The target was the Internalin G-like protein from Hathewaya histolytica.

Target sequence: MDWRYIENAKLKEFNFISKKIIDNDITVYTKMPNLEILQFPSNFYTTEQITWLVAKLPNVRGYALRPYIYFERKNGDEFASTLICGKRKPFIYHVDDKQKRRIQRCILKFNDLVDKYRNNPTIIPPT

Starting antibody Fv, numbered sequentially along each chain: VH: QVQLQQSGAELVKPGASVKISCKASGYTFTYFYINWVKQRPGKGLEWIGQIDAGNGDTNYNGKFKGKATLTADKSSSTAYMQFSSLTSEDSAVYFCARADPLNPRYFDYWGQGTTLTVSS VL: DIQMTQTTSSLSASLGDRVSISCRASQDVVAILNWYQQKPDGTVKLLIHYVRLRQSGVPSRFSGSGFGTDYSLTITNLEQEDIATYFCQQAYDKPFTFGAGTKLEIK

Modelled complex:
């Protein structure tokens, strides 16, 4: 799919699940004045791209527009688990303090990047 | 602009029932959760439960399960919390608060609070 | 249930000061830790979620920090409008739980 043809579209929700969409221009979403929901696979964009989107689209909701996705324990599970959002980011079981600290470092890095993009609006968008 | 407007203060007798309302405006009511929170002086804030305004699904703090009943009316964009068999321990300020199901770990907008006084 | 402890129930500070409000969890809450402000009129608003992420419209003089079980909210350059009670909240595990609050007065 070519994102260039959806600029200024009046969509309220944009959702895709395919890794075969190849246009890397995340700025297209800032040109959708009615956008309320943006959905994509949690591993589609890099942490830098996700944090830029969070900084620039404060009123847009999305499942992957956060540092991680937490999964509560289900019947028979020994541990809760966390999927870190971002390209090539891990799925982590909450087995011990080491893994919990690993998750917390990812959250802090995510937060630092959001602050960076909020405080420096002229930074070139990550590709 | 997102607003949650709660019903007015209630003075009720022990053993009675009360129904507190929370009317939403400025957003699509059925896309969000409504949470309910109890505030007693010195006891801080207690989460009562949440309701999915779109499908009616509820999740309760075990302390309040069987005591509080959460409902939502889509046509009026209003969430309700009903208590029955009230005691003096139920005297508190009660808040409704919105959460996004796509990021449900914080409450982004709160109602103004409803004071409930249970006295004989 | 995860207990949230704010050991300081009230603080007094001067305009322009820096203050920090502490919050401790009974177990690791994996940075799912939020801060709310309740004004004297009773109104509540979200200040910060996920330890450090400020809500839109919250001044940069509010900042959060913490790791594991120990968290804090820092307010710099105190202004009159900062008179409020501040609550921490964990949302790692249900039931969601709050600290008892820290009341800030400016004198």
């Amino acid at each position: 799919m070519d994102w260039r043809y959806i600029e200024n579209a009046k969509l309220k929700e944009f959702n895709f699940i395919s890794k075969k969409i190849i246009d890397n221009d995340i700025t297209v979403y800032t040109k959708m004045p009615n956008l309320e929901i943006l959905q994509f696979p949690s591993n589609f964009y890099t942490t830098e791209q996700i944090t830029w989107l969070v900084a620039k689209l404060p009123n847009v909701r999305g499942y992957a527009l956060r540092p991680y996705i937490y999964f509560e324990r289900k019947n028979g599970d020994e541990f809760a688990s966390t999927l870190i959002c971002g390209k090539r980011k891990p799925f982590i079981y909450h087995v011990d303090d080491k893994q919990k600290r690993r998750i917390q470092r990812c959250i802090l890095k995510f937060n630092d990047l959001v602050d960076k993009y909020r405080n420096n609006p002229t930074i070139i968008p990550p590709t | 602009q997102v607003q949650l407007q709660q019903s007015g203060a209630e003075l009720v007798k022990p053993g009675a029932s009360v129904k507190i309302s929370c009317k939403a405006s400025g957003y699509t009511f059925t896309y969000f959760y409504i949470n309910w929170v109890k505030q007693r002086p010195g006891k801080g804030l207690e989460w009562i439960g949440q309701i999915d305004a779109g499908n009616g699904d509820t999740n309760y703090n075990g302390k309040f399960k069987g005591k509080a009943t959460l409902t939502a009316d889509k046509s009026s964009s209003t969430a309700y919390m009903q208590f029955s068999s009230l005691t003096s321990e139920d005297s508190a300020v009660y808040f409704c608060a919105r959460a996004d199901p796509l990021n449900p770990r914080y409450f982004d907008y709160w109602g103004q609070g409803t004071t409930l006084t249970v006295s004989s | 249930d995860i207990q949230m402890t704010q050991t300081t129930s009230s603080l007094s500070a001067s305009l322009g000061d820096r203050v920090s409000i502490s919050c401790r969890a009974s177990q690791d809450v994996v940075a799912i830790l939020n801060w709310y402000q309740q004004k004297p009129d009773g109104t509540v608003k979200l200040l910060i979620h996920y330890v450090r992420l400020r809500q839109s419209g919250v001044p940069s003089r509010f900042s959060g920090s913490g790791f594991g079980t120990d968290y804090s909210l820092t307010i710099t350059n105190l202004e009159q409008e900062d008179i409020a009670t501040y609550f921490c909240q964990q949302a790692y595990d249900k039931p969601f739980t709050f600290g008892a609050g820290t009341k800030l007065e400016i004198k």

All structures here were computed, so every effect on binding should be read as a prediction rather than a measurement.

## Design 1: heavy-chain R105K

Heavy-chain R105K ranked worse than the starting antibody, which served as the first parent sequence. In CDR-H3, the arginine had rested against target Y70 and formed a salt bridge with target E72. Lysine keeps the positive charge but lacks the flat guanidinium group that can lie along an aromatic ring. The variant could not be placed reliably on the target, so the cause remained uncertain, but conserving charge was evidently not enough.

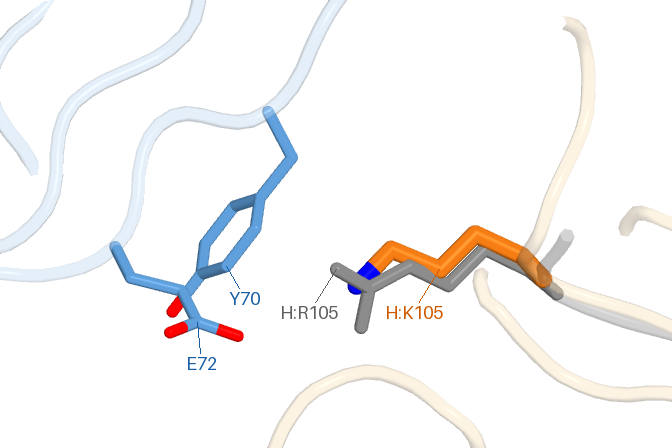
Heavy-chain R105K is shown beside target Y70 and E72, with the old side chain in gray, the new one in orange and target residues in blue. Throughout, dashed lines are the polar contacts of just the one model drawn; only those that persist from model to model count as bonds in the text.

## Design 2: heavy-chain R105E

With heavy-chain R105E, the antibody ranked about the same as the parent sequence. Glutamate gave up the contacts with target Y70 and E72, and instead formed a salt bridge with target R66 and a hydrogen bond to target Y68. Elsewhere, light-chain F67 gained packing against the target's own R105, while light-chain Y92 lost its packing against target Y70.

The target offers both charges within reach of this position, which may explain why a reversal amounted to an even trade. The change was not carried forward.

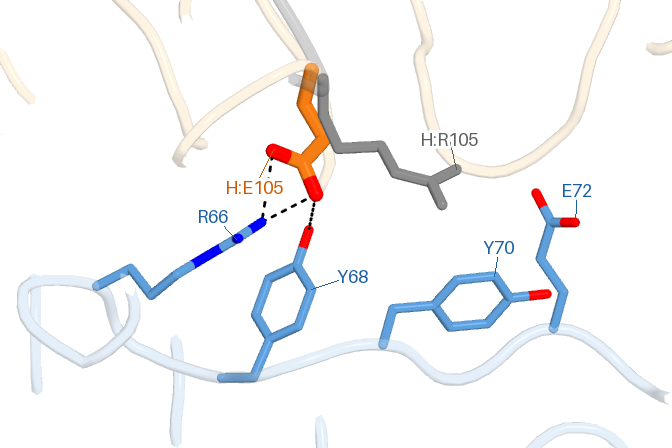
Heavy-chain R105E is shown with target R66, Y68, Y70 and E72.

## Design 3: light-chain R54Y

Light-chain R54Y gave a poorer predicted binder and was dropped. This CDR-L2 residue had made a backbone hydrogen bond to target R118. Such a bond can in principle survive a side-chain replacement, and the variant had no dependable bound structure, so the contacts did not explain the result. One possibility is that a positive charge suited the neighborhood of target D115.

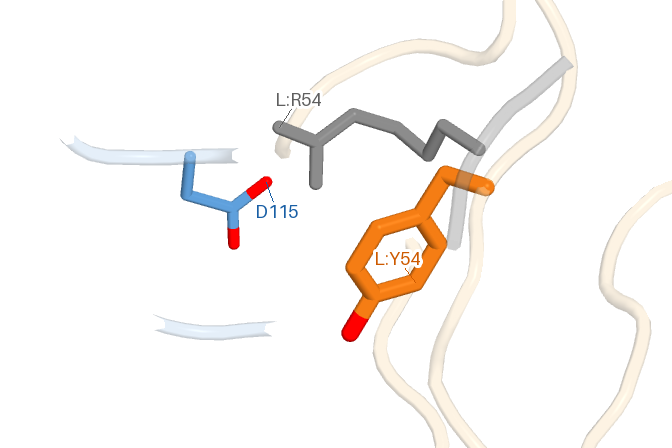
Light-chain R54Y is shown near target D115.

## Design 4: light-chain A31L

Light-chain A31L made the antibody far less likely to bind, by the model. The CDR-L1 alanine had sat against I107 on a target helix, and with leucine the model found no convincing arrangement of the complex. A hydrophobic neighbor does not guarantee room for a larger hydrophobic residue. The methyl group probably already filled the available space, and alanine was retained.

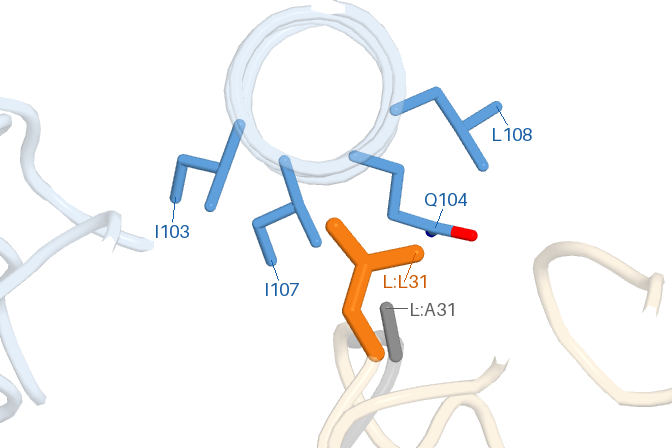
Light-chain A31L, overlaid on the parent's pose, is shown with target I103, Q104, I107 and L108.

## Design 5: heavy-chain L102S

The design carrying heavy-chain L102S ranked worse. Leucine at this CDR-H3 position had lain against target R61 and G62, whereas the serine variant's placement was uncertain. Glycine leaves the backbone accessible, and arginine has a hydrocarbon stem, so together they can offer a surface for nonpolar packing. A small, polar serine probably covered too little of it. The parent sequence stayed as it was.

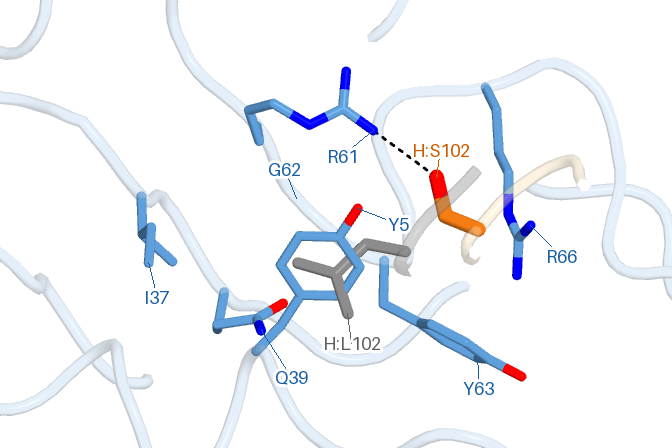
Heavy-chain L102S is shown among target residues including I37, R61, G62 and Y63.

## Design 6: heavy-chain D100L + light-chain Y92F

Heavy-chain D100L + light-chain Y92F produced a far poorer predicted binder, and neither change was kept. Heavy-chain D100, in CDR-H3, had packed against target R61 and formed a salt bridge with it. Light-chain Y92, in CDR-L3, had contacted target Y70 and H94 and hydrogen-bonded to the histidine.

Leucine removed the charge at one site, and phenylalanine removed the hydroxyl at the other. Either loss could have mattered, but with both made together and no trustworthy complex to inspect, their effects could not be separated.

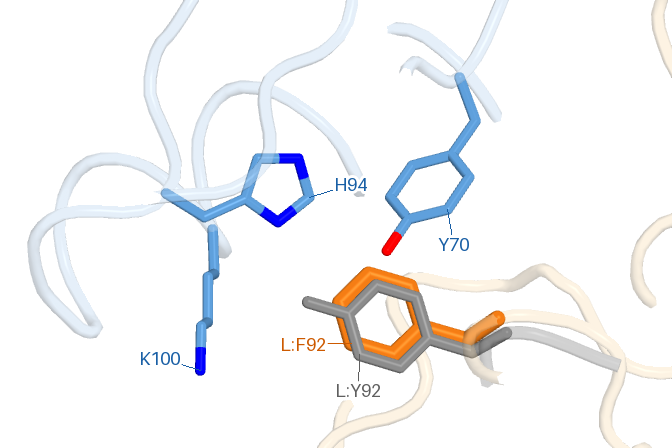
Light-chain Y92F is shown with target Y70, H94 and K100.

## Design 7: heavy-chain L102R

Heavy-chain L102R ranked far worse than the parent sequence and was discarded. Where leucine had packed against target R61 and G62, arginine yielded no well-defined binding mode. It would have brought a positive charge close to target R61, so repulsion and the cost of burying a charge were plausible causes. Together with the serine result, this suggested a preference for a nonpolar side chain.

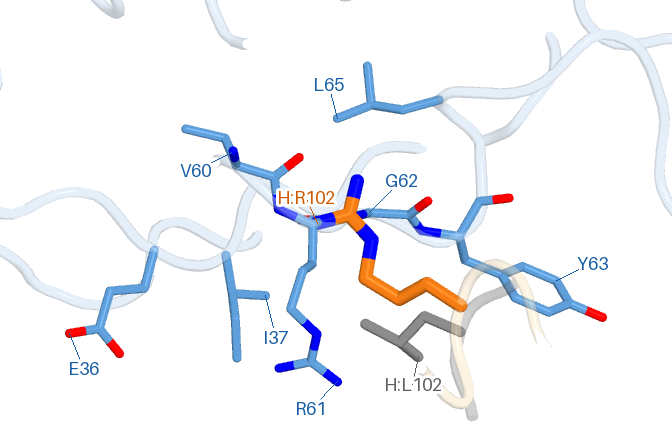
Heavy-chain L102R, overlaid on the parent's pose, is shown with target residues including I37, R61, G62 and Y63.

## Design 8: heavy-chain Y31A

Heavy-chain Y31A left the antibody about as likely to bind, by the model. The CDR-H1 tyrosine had only grazed target R61, and alanine did the same. Since a whole aromatic ring could go with little effect, it probably contributed little to the interface. The parent sequence kept its tyrosine.

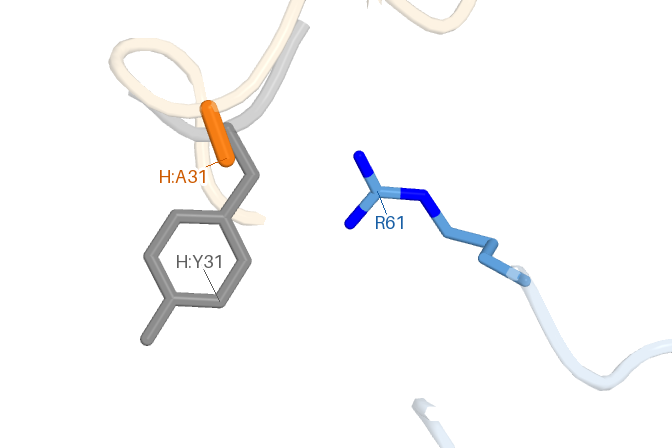
Heavy-chain Y31A is shown beside target R61.

## Design 9: heavy-chain L102F

Heavy-chain L102F gave a better predicted binder and became the new parent sequence. Phenylalanine preserved leucine's contacts with target R61 and G62, reached target M1 and Y63 as well, and made a backbone hydrogen bond to target R66. Across the interface, light-chain V51 came into contact with target L108.

The broad ring appeared to cover this patch more fully while remaining uncharged. That reading also fitted the losses with small serine and charged arginine, and showed that a position sensitive to replacement can still have room to improve.

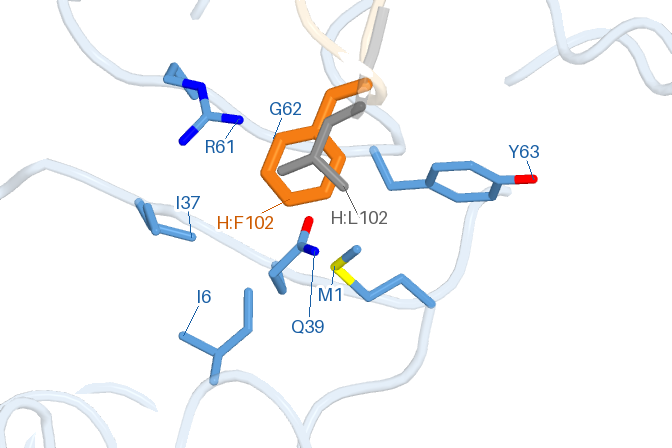
Heavy-chain L102F is shown with target residues including M1, R61, G62 and Y63.

## Design 10: heavy-chain P104Y + light-chain R52I

Combining heavy-chain P104Y + light-chain R52I made binding far less likely, by the model, and the pair was set aside. In the parent sequence, the CDR-H3 proline had only brushed target R66, while the CDR-L2 arginine had formed a salt bridge with target D112.

The variant's position on the target was unresolved. Isoleucine cannot form that salt bridge, and replacing a rigid proline may have reshaped the loop carrying heavy-chain F102. Either change, or both, could have been responsible.

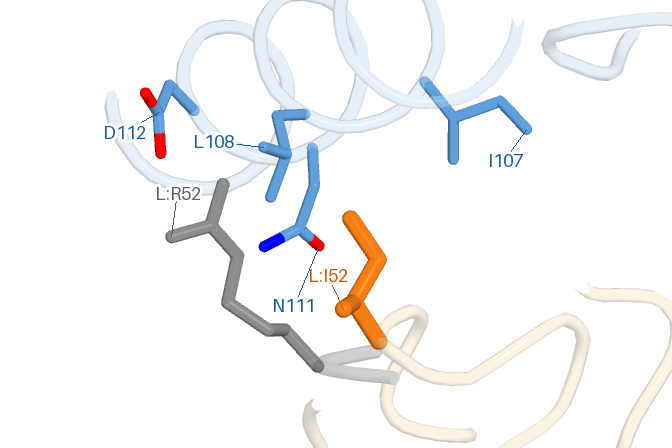
Light-chain R52I is shown with target I107, L108, N111 and D112.

## Design 11: heavy-chain N103D + light-chain R52N

Heavy-chain N103D + light-chain R52N ranked better, and both changes entered the parent sequence. In CDR-H3, aspartate kept asparagine's packing against target R66 and added a salt bridge to it, supplying a complementary charge with almost the same shape. In CDR-L2, asparagine exchanged arginine's salt bridge with target D112 for hydrogen bonds to target N111 and D112. Nearby, light-chain R54 gained a salt bridge with target D115.

Both sites looked chemically well matched, but the gain could be assigned only to the pair.

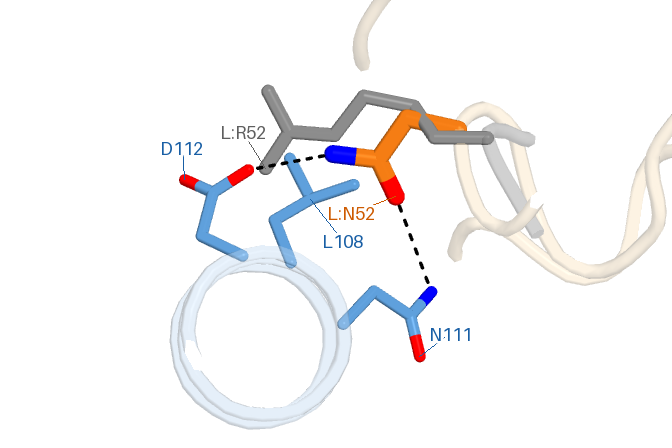
Light-chain R52N is shown with target L108, N111 and D112.

## Design 12: light-chain Y50R + N52R

Light-chain Y50R + N52R was neither a better nor a poorer predicted binder, so the parent sequence was unchanged. At light-chain position 50, arginine kept the contact with target P67 and the backbone hydrogen bond to target N111. It lost tyrosine's packing and hydrogen bond with target Y68 but reached target I107.

At light-chain position 52, asparagine's hydrogen bonds gave way to a salt bridge with target D112, plus packing against target L108 and a hydrogen bond to its backbone. Light-chain K94 gained a salt bridge with target E72, while light-chain R54 lost its bridge with target D115. These gains and losses seemed to cancel.

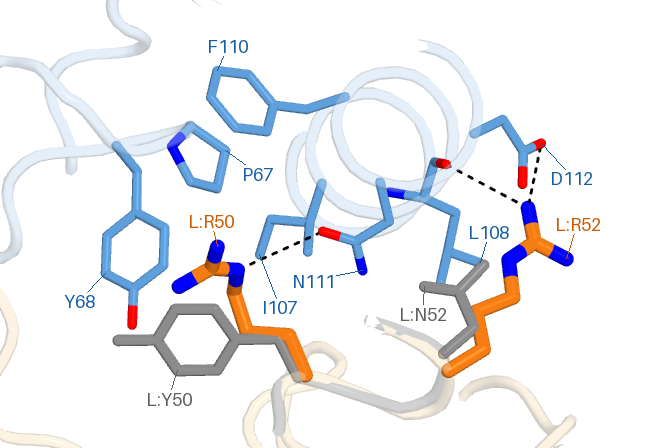
Light-chain Y50R + N52R is shown with target residues including P67, Y68, I107, L108, N111 and D112.

## Design 13: heavy-chain R105H + light-chain P95L

The ranking was essentially unchanged by heavy-chain R105H + light-chain P95L, and neither was adopted. Histidine replaced arginine's contacts with target Y70 and E72 with a hydrogen bond to target Y68. Light-chain position 95, in CDR-L3, made no consistent target contact as either proline or leucine.

Meanwhile, light-chain K94 packed against target E72 and formed a salt bridge with it, and light-chain Y50 reached target I107. The lysine may have compensated for the missing arginine by taking over its acidic partner.

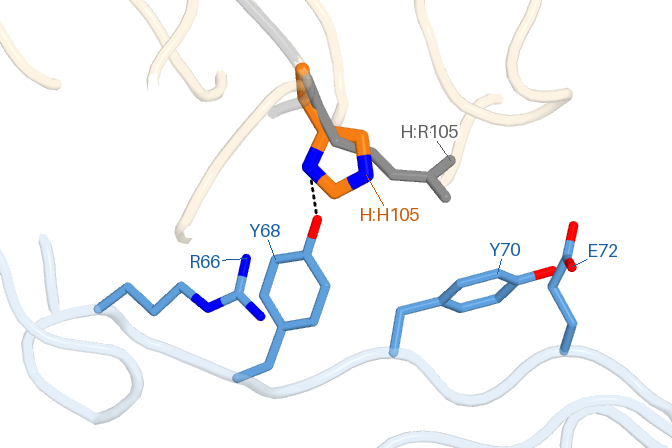
Heavy-chain R105H is shown with target R66, Y68, Y70 and E72.

## Design 14: heavy-chain D103W

A poorer predicted binder resulted from heavy-chain D103W. Tryptophan spread across target L65, R66 and P67, but could not reproduce aspartate's salt bridge with target R66. Touching more of the target apparently did not make up for losing the charge partner of that arginine. Aspartate was retained.

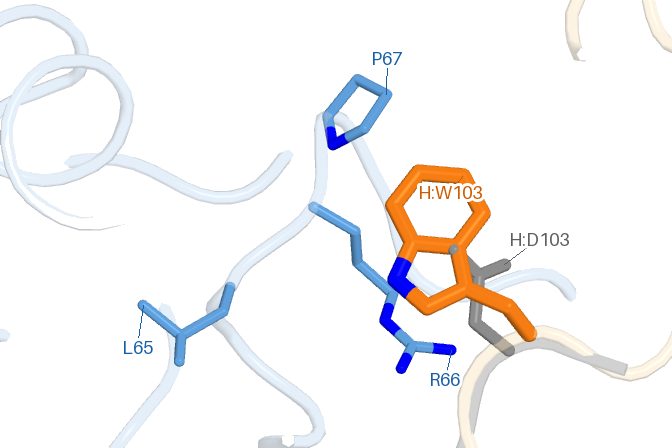
Heavy-chain D103W is shown with target L65, R66 and P67.

## Design 15: heavy-chain F102S

Heavy-chain F102S ranked far worse, and phenylalanine stayed. Serine still touched target Y63 and kept the backbone hydrogen bond to target R66, but the packing against target R61 and G62 disappeared. Because the backbone bond survived, the comparison pointed to the ring's coverage of that loop as the likely main contribution of this position.

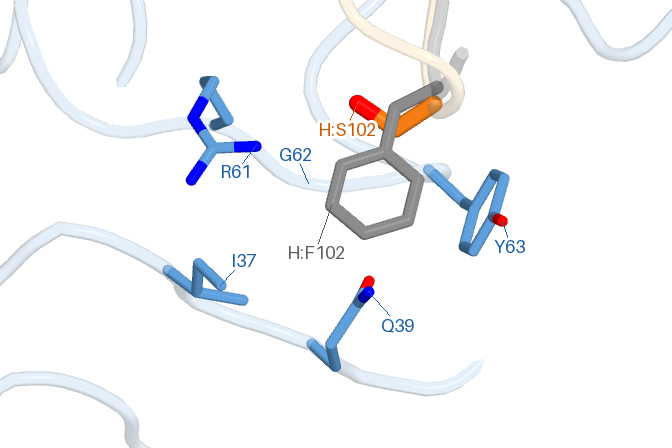
Heavy-chain F102S is shown with target I37, Q39, R61, G62 and Y63.

## Design 16: heavy-chain Y31D

With heavy-chain Y31D, the antibody was more likely to bind, by the model, and the change was kept. In the current parent sequence, the tyrosine had made a backbone hydrogen bond to target R61, whereas aspartate made only glancing contact with that residue. The direct contacts therefore did not explain the gain. Longer-range attraction to the arginine was one possibility, consistent with uncharged alanine having made little difference earlier.

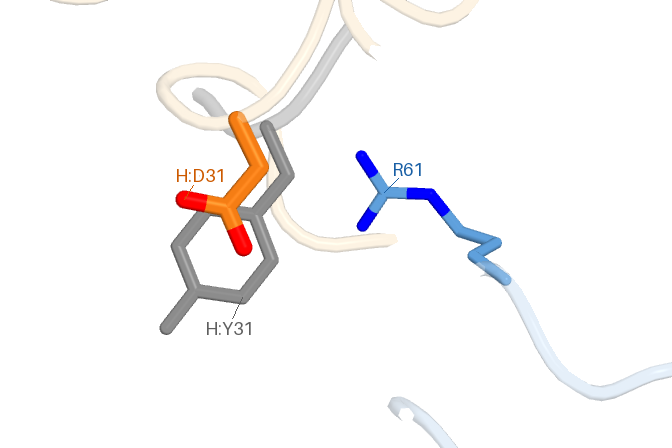
Heavy-chain Y31D is shown beside target R61.

## The resulting antibody

The best design overall was design 16, which carried heavy-chain Y31D + L102F + N103D and light-chain R52N. It ranked far better than the starting antibody, and its interface was modeled with confidence.

Final sequence: VH: QVQLQQSGAELVKPGASVKISCKASGYTFTDFYINWVKQRPGKGLEWIGQIDAGNGDTNYNGKFKGKATLTADKSSSTAYMQFSSLTSEDSAVYFCARADPFDPRYFDYWGQGTTLTVSS VL: DIQMTQTTSSLSASLGDRVSISCRASQDVVAILNWYQQKPDGTVKLLIHYVNLRQSGVPSRFSGSGFGTDYSLTITNLEQEDIATYFCQQAYDKPFTFGAGTKLEIK

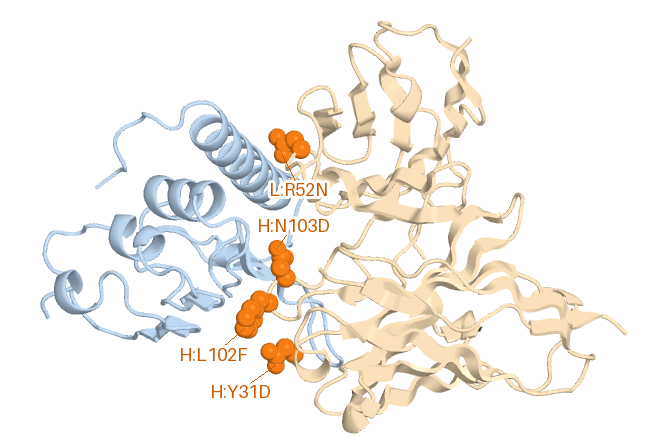
The whole final complex is shown with the target in pale blue, the antibody in pale orange and the side chains that differ from the start as orange spheres.

## What the predictions favored

At the target loop spanning R61 to R66, the predictions favored an aromatic ring flanked by acids. Heavy-chain F102 covered target I37, R61, G62 and Y63, while heavy-chain D100 and D103 paired with target R61 and R66, respectively. Single changes supported heavy-chain F102 and D103, whereas D100 was altered only in a pair. Another acid at heavy-chain position 31, near target R61, was also favored.

Along the target helix, the favored light chain had a small A31 against target Q104 and I107, and a positive R54 beside target D115. Light-chain N52 hydrogen-bonded to target N111 and D112, although its individual benefit was never isolated. Light-chain V30, L53 and F67 supplied nonpolar packing but were not varied, and light-chain Y92 engaged target Y70 and H94. Heavy-chain position 105 was more adaptable, accepting glutamate or, in a paired change, histidine, though not lysine.

The predictions argued against serine or arginine at heavy-chain 102, tryptophan at heavy-chain 103, leucine at light-chain 31 and tyrosine at light-chain 54. They also disfavored the pairs heavy-chain D100L + light-chain Y92F and heavy-chain P104Y + light-chain R52I. Overall, they favored a binder that covered target R61 and G62 with a ring, offered negative charge to target R61 and R66, and stayed small where light-chain position 31 met the helix.